A methionine on a helix of NosA, a type III export apparatus protein from Vibrionaceae, lay at the middle of the site studied here. Leucines flanked it, charged side chains lined the same helix, and neighbouring strands and loops completed the surface. Every statement about structure or binding below rests on computation rather than experiment.

Target sequence: MLDQMMKSLAVTLGVEDFIASNNGSYDIEVDQMSLTIRKQSSWLVWETVLPFQFEQHLNYQQEQALKHCMQLSLKTLRNAQSTLTVDHNNQLMVQGKMSMVNAAQEEFYSQLSQHVNLVAQFSDLLEHQSVNHSVNHRVWIP

Starting minibinder: NEANDEGLPVSERLKNRWLSLHGRVREMLAASEDPEKDSPEIKAQKAAVIDAFVAFFRAVVEERRLANQ

Co-folded model of the target and the binder:
Amino acid sequence: MLDQMMKSLAVTLGVEDFIASNNGSYDIEVDQMSLTIRKQSSWLVWETVLPFQFEQHLNYQQEQALKHCMQLSLKTLRNAQSTLTVDHNNQLMVQGKMSMVNAAQEEFYSQLSQHVNLVAQFSDLLEHQSVNHSVNHRVWIP
Amino acid sequence: NEANDEGLPVSERLKNRWLSLHGRVREMLAASEDPEKDSPEIKAQKAAVIDAFVAFFRAVVEERRLANQ
């Protein structure tokens, strides 16, 4: 069932068939965004690791970047099945899931599109806070 | 909701905090149909939920650090 959904996704995206890893998961790249898509019980799960490593102590800029990501996450939880969490390597991660029972291919595509957009916004927030640490004037006009 | 916590990389104890935080978000979203019209109470709740999520992620990281000692 996952394999068929991934074949249909490749057709929709106009790319070659995706090849599953040995454990049946798919590691793909969409618009330069990495995704891992896997089956877990009756759930279809997709996830992207963000460039944010949790450490024992966060500096001011790291904490602000995380808070901005959480603010964005609050706005998206109404319609999206993707949310912020922490992976097993203590990296910030966007994870979404949907039930495979009565799963519609169009809903899967819609959720992945929203996921990619969220990842881009989170990555941008995280990158901008890092860059602003040293200089706050890269032709940035208010 | 039990099915939504599969693949969650946290201890059972922290899993309940995670679910509670998401419950607060769902209640808050039901009360905040237009963010531009949020009451001061809703704005304060959003800020508190954000702080609670930051504290939660720190707690996950700290729990894992202690488990690896």

The binder presented two helices. The first reached target Leu74, Leu77, Arg78, Thr83 and Thr85, while the second ran from Leu74 past Met70 towards Phe54. Each variant was made from, and compared with, the best design so far, called the parent sequence.

## Variant 1: Leu8→Phe

Leu8→Phe was predicted to be a neutral change. This binder loop residue had only grazed target Thr85, and the larger ring did little more, brushing Thr85 and Val86. Binder Trp18 and His22 lost their contacts with Thr85 and Thr83. The substitution was not kept.

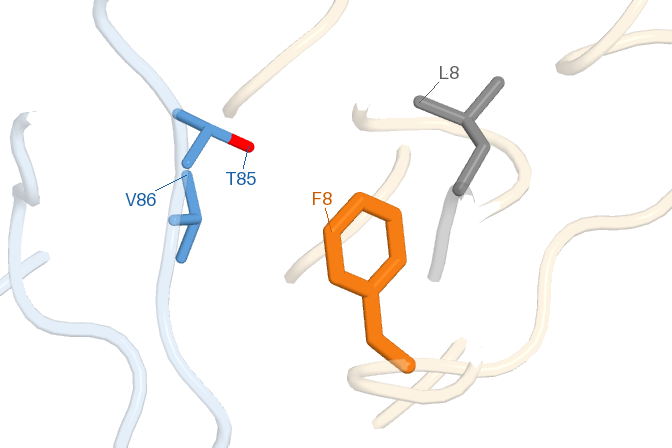
Leu8→Phe near target Thr85 and Val86, with the old binder laid onto the new pose; the old side chain is gray, the new one orange and the target's residues blue. In every panel, a dashed line is a polar contact in that particular model; the text goes by what most predictions agree on, which may be fewer bonds.

## Variant 2: Asn4→Phe + Val54→Trp

Set against the parent sequence, Asn4→Phe + Val54→Trp was inferior in predicted binding. Binder Asn4 had lain in a loop, skimming target Trp43 and Lys97, whereas Val54, in the second helix, had rested on target Leu66. The variant could not be placed reliably. Tryptophan may have crowded the interface, but the two effects were inseparable, and both substitutions were dropped.

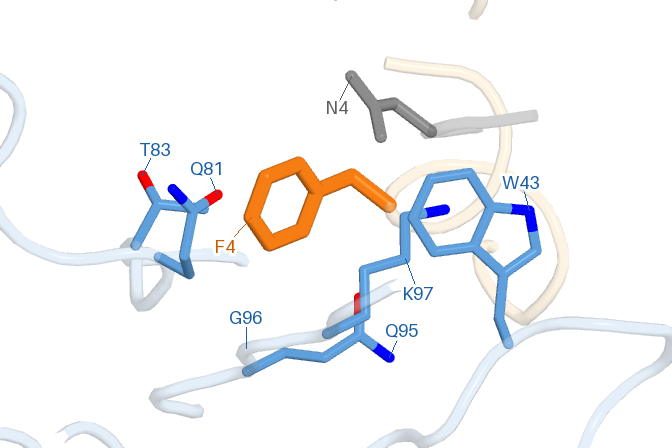
Asn4→Phe, laid onto the earlier design's pose, near target Trp43, Thr83 and Lys97.

## Variant 3: Glu6→Ala + Val25→Leu

With Glu6→Ala + Val25→Leu, modelled binding held steady. In the binder loop, Ala6 traded faint contacts with target Gln40 and Trp43 for a backbone hydrogen bond to Gln95. In the first helix, Leu25 met target Leu74 just as valine had, a conservative exchange of hydrophobic side chains. Neither was retained.

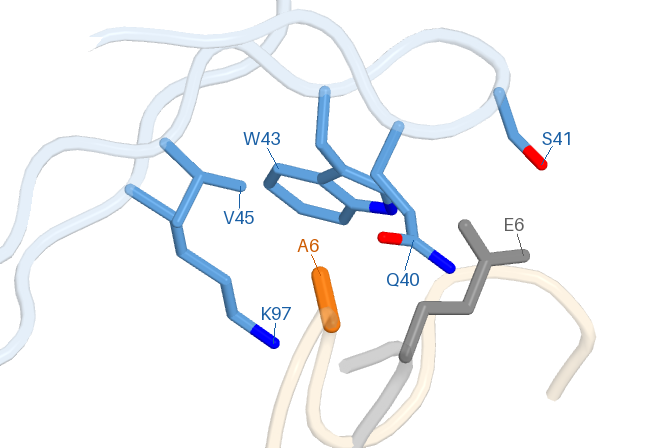
Glu6→Ala near target Gln40, Trp43 and Lys97.

## Variant 4: Leu29→Val + Phe57→Met

The computed verdict on Leu29→Val + Phe57→Met was strongly beneficial. In the binder's first helix, Val29 kept target Leu77 and Arg78 and added Leu74, though a backbone hydrogen bond to Arg78 disappeared. In the second helix, Phe57 had lain against target Phe54, Thr85 and Val86; Met57 instead reached Leu66 and Leu92.

The pose shifted, bringing binder Trp18 onto target Leu84, Val25 onto Met70 and Phe53 onto Leu66. Flexible methionine may have fitted between the leucines better than a rigid ring, although this variant alone could not apportion credit. It became the parent sequence.

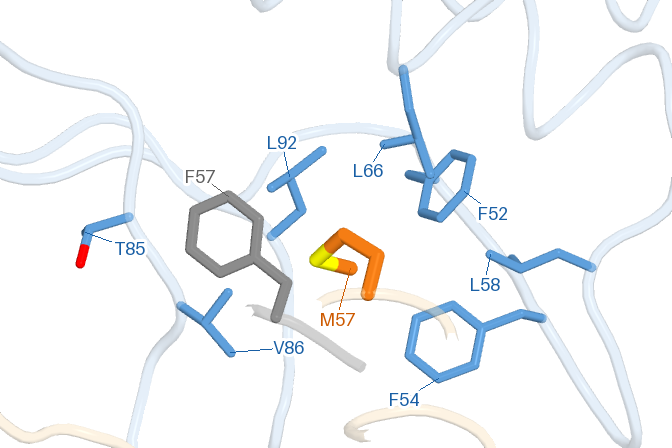
Phe57→Met among target Phe54, Leu66, Val86 and Leu92.

## Variant 5: Val54→Tyr

Val54→Tyr was classed as sharply reducing predicted affinity. Binder Val54 now sat against target Glu63 and Lys67, and with tyrosine no dependable pose emerged. The space beside the target helix was probably too tight for the ring, and valine stayed.

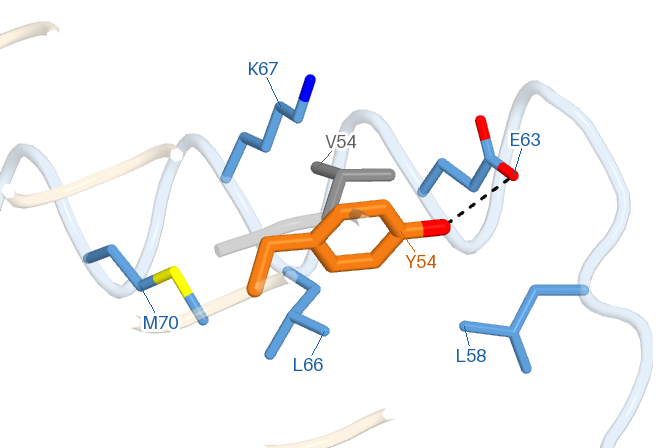
Val54→Tyr beside target Glu63, Leu66 and Lys67.

## Variant 6: Ile50→Thr

The Ile50→Thr variant was expected to bind about as avidly as the parent sequence. In the binder's second helix, isoleucine had spanned target Lys67, Met70, Gln71 and Leu74. Smaller, more polar threonine kept only Lys67 and Met70, suggesting that the longer reach was dispensable. It was not adopted.

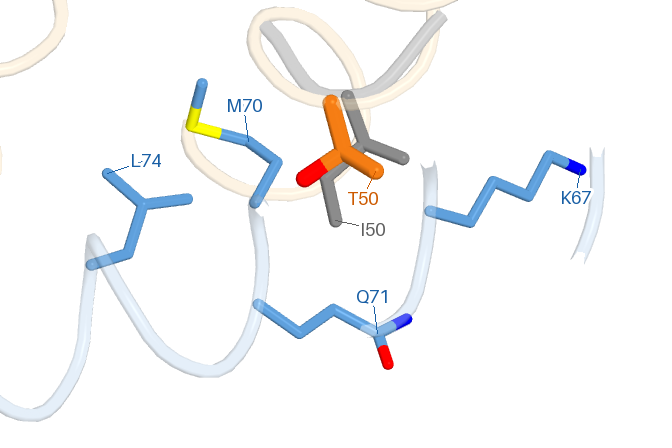
Ile50→Thr facing target Lys67, Met70, Gln71 and Leu74.

## Variant 7: Met57→Phe

Met57→Phe gave a much poorer predicted binder. The restored ring touched target Phe54, Leu66, Leu84, Thr85 and Val86 but left Leu92. The pose moved, undoing the contacts of binder Trp18 with Leu84, Val25 with Met70 and Phe53 with Leu66. New salt bridges, including binder Asp51 to target Lys67, did not compensate.

Because Val29 remained, this reversal isolated the value of Met57, which was kept. Fit apparently mattered more than breadth of contact.

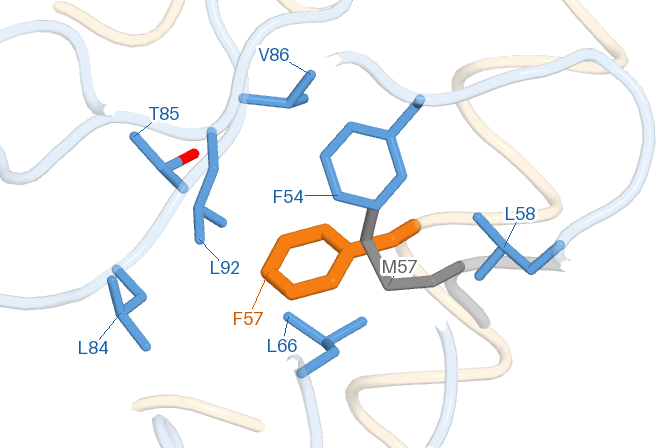
Met57→Phe among target Phe54, Leu66, Leu84, Val86 and Leu92.

## Variant 8: Val25→Pro + Arg64→Gln

In modelled binding, Val25→Pro + Arg64→Gln was indistinguishable from the parent sequence. Binder Pro25 gave up valine's contacts with target Met70 and Leu74, while Gln64 lay against target Phe54 as arginine had. Proline usually strains a helix, but the shifted pose offered possible compensation: binder Trp18 reached Met70, and Lys15 and Glu33 formed hydrogen bonds to target Asn90 and Asn79. The pair was not carried forward.

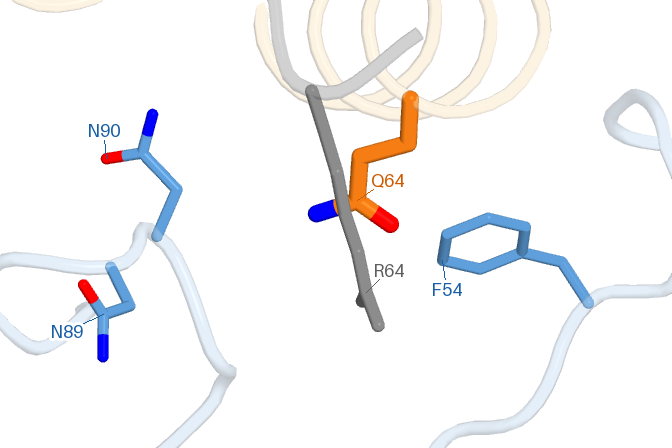
Arg64→Gln near target Phe54, Asn89 and Asn90.

## Variant 9: Ile50→Thr + Met57→Phe

With Ile50→Thr + Met57→Phe, predicted binding weakened greatly. Binder Thr50 again touched only target Lys67 and Met70. Phe57 retained Leu66 and Leu92 and spread onto Phe54, Thr85 and Val86, but binder Phe53 lost target Leu66 and Leu84. Since threonine alone had been tolerated, the ring was the likelier cause, perhaps by displacing its neighbour. Both substitutions were discarded.

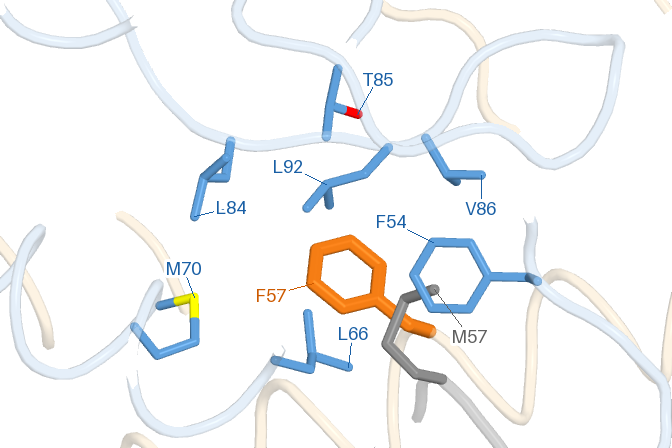
Met57→Phe surrounded by target Phe54, Leu66, Val86 and Leu92.

## Variant 10: Arg58→Tyr

Arg58→Tyr was computed to be detrimental. From the binder's second helix, arginine had formed a salt bridge with target Glu63. Tyrosine instead leaned on target Gln56 and Leu58, hydrogen-bonding to the latter's backbone, and the pose shifted. These contacts apparently could not replace the charge pair, so arginine was retained.

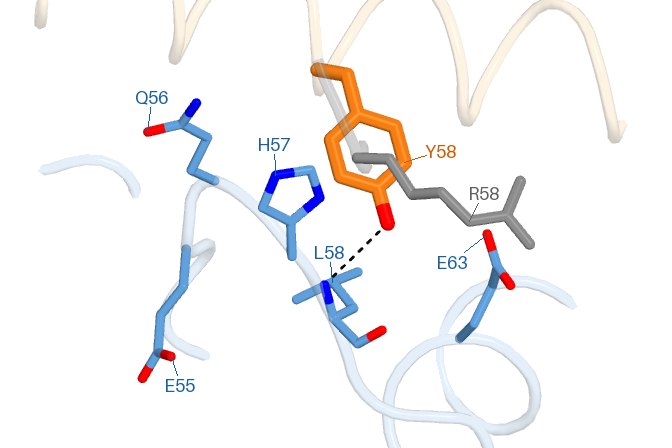
Arg58→Tyr near target Gln56, Leu58 and Glu63.

## Variant 11: Val54→Phe

Val54→Phe fell among the substitutions predicted to reduce affinity. The ring kept target Glu63 and Lys67 and added Leu66, but the binder moved, its first helix losing contacts with Leu84, Met70 and Leu74. Every variant with an aromatic residue here had fared worse, consistent with a shortage of room. Valine again stayed.

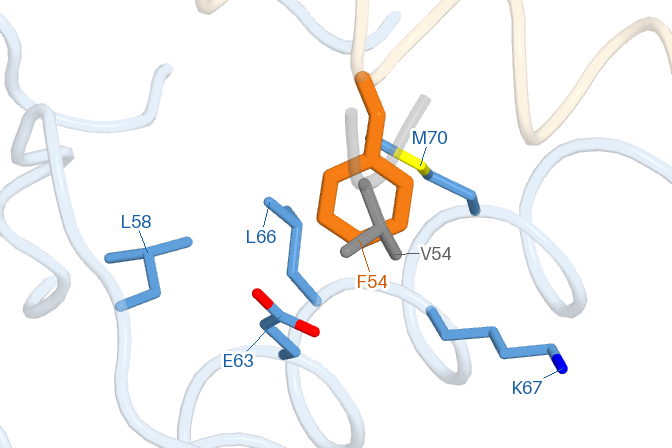
Val54→Phe against target Glu63, Leu66 and Lys67.

## Variant 12: Arg65→Lys

The Arg65→Lys variant was expected to match the avidity of the parent sequence. Late in the binder's second helix, both long, positive side chains rested against target Gln56. Binder Ser32 regained a backbone hydrogen bond to target Arg78 without evident benefit, and the change was not kept.

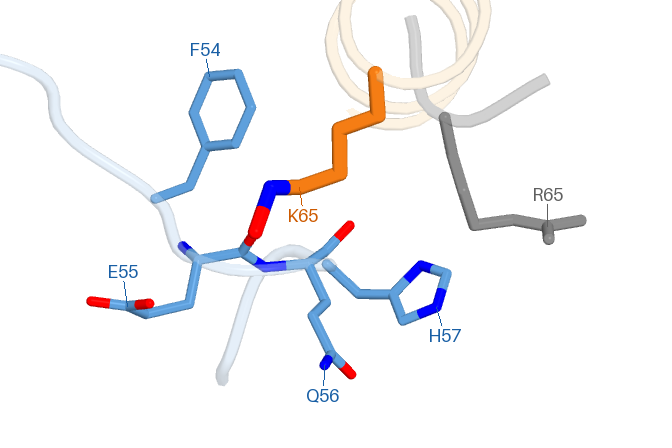
Arg65→Lys near target Phe54, Gln56 and His57.

## Variant 13: Glu2→Val

Glu2→Val probably left predicted binding unchanged. Near the binder's amino terminus, glutamate had only skimmed target Gln40, and valine found no lasting partner. Removing this peripheral charge seemed immaterial, and the parent sequence stood.

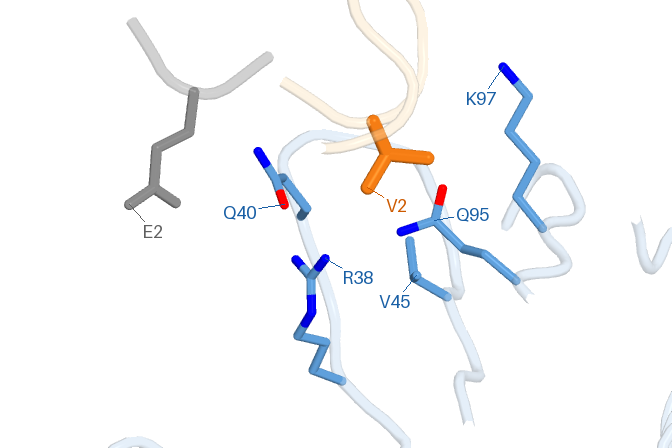
Glu2→Val near target Arg38, Gln40 and Lys97, with the old binder laid onto the new pose.

## Variant 14: Glu36→Pro

Against the parent sequence, Glu36→Pro was far superior in modelled binding. Neither residue made steady contact with the target from this loop between the binder's helices, so direct contacts did not explain the gain. Proline restricts the backbone and may have steadied the connection.

The pose shifted: binder Trp18 moved from target Leu84 to Met70, His22 moved from Thr83 to Leu74, Val25 left Met70, and Lys15 hydrogen-bonded to target Asn90. This variant became the parent sequence.

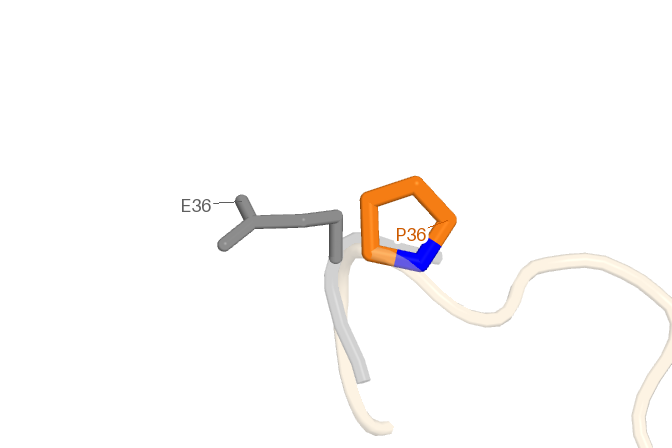
Glu36→Pro, with the old binder laid onto the new pose and no target residue close enough to be drawn.

## Variant 15: His22→Phe

With His22→Phe, computed binding stayed level. In the binder's first helix, histidine had touched target Leu74; phenylalanine also reached Met70, Leu77 and Thr83. The ring suited this largely hydrophobic patch, yet the wider contact brought no clear gain, and it was not adopted.

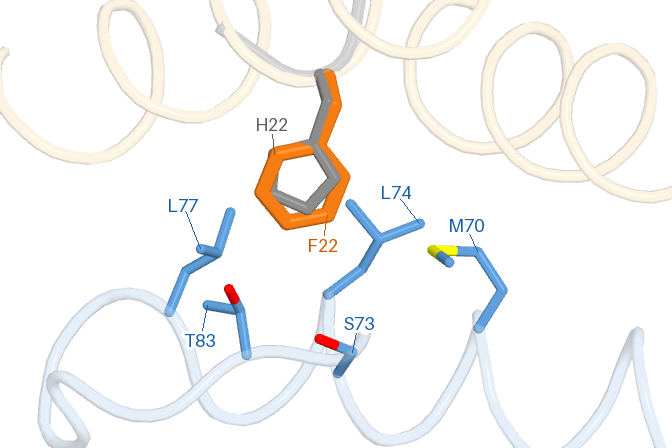
His22→Phe beside target Met70, Leu74, Leu77 and Thr83.

## Variant 16: Val29→Glu + Ile50→Val

Val29→Glu + Ile50→Val was judged inconsequential for predicted binding. Binder Glu29 lost target Leu77 but formed a salt bridge with Arg78, keeping the backbone hydrogen bond that position 29 had by then regained. Val50 retained target Lys67, Met70 and Gln71 but fell short of Leu74. The charge pair may have offset the lost packing. Neither substitution was kept.

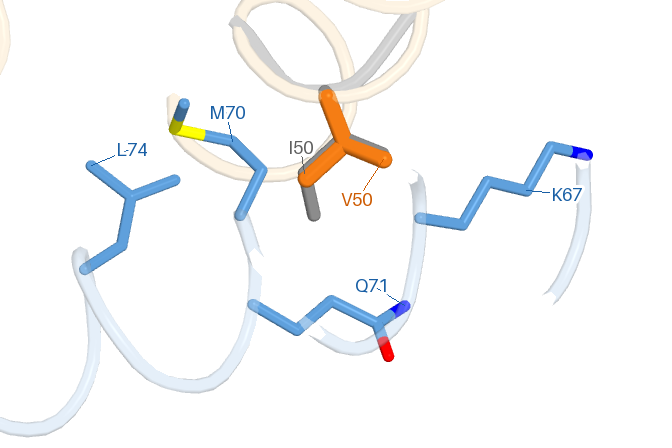
Ile50→Val facing target Lys67, Met70, Gln71 and Leu74.

## The resulting design and its target

The best design was variant 14, carrying Leu29→Val + Glu36→Pro + Phe57→Met. Its predicted binding far exceeded that of the starting design, and its interface was modelled with confidence.

Final sequence: NEANDEGLPVSERLKNRWLSLHGRVREMVAASEDPPKDSPEIKAQKAAVIDAFVAFMRAVVEERRLANQ

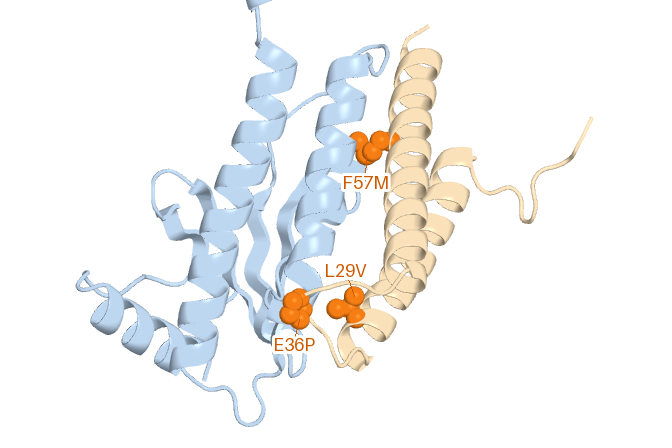
The final complex, with the target pale blue, the binder pale orange and side chains differing from the start as orange spheres.

The predictions favored a closely fitted hydrophobic core. Binder Trp18, Val49, Ile50 and Phe53 gathered around target Met70, His22 met Leu74, and Met57 and Val61 covered target Phe54. Position 57, which also reached Leu66 and Leu92, preferred flexible methionine, and position 54 preferred compact valine. At the rim, the models favored a positive residue at binder position 58, opposite target Glu63, while binder Val29 and Ser32 held target Arg78. Away from the interface, they favored proline at position 36.

Binder positions 22, 25, 29, 50, 64 and 65 tolerated the alternatives tried, some only tested in pairs, and changes in the amino-terminal loop offered no gain. The predictions argued chiefly against aromatic rings at positions 54, 57 and 58, even where a ring touched more of the target.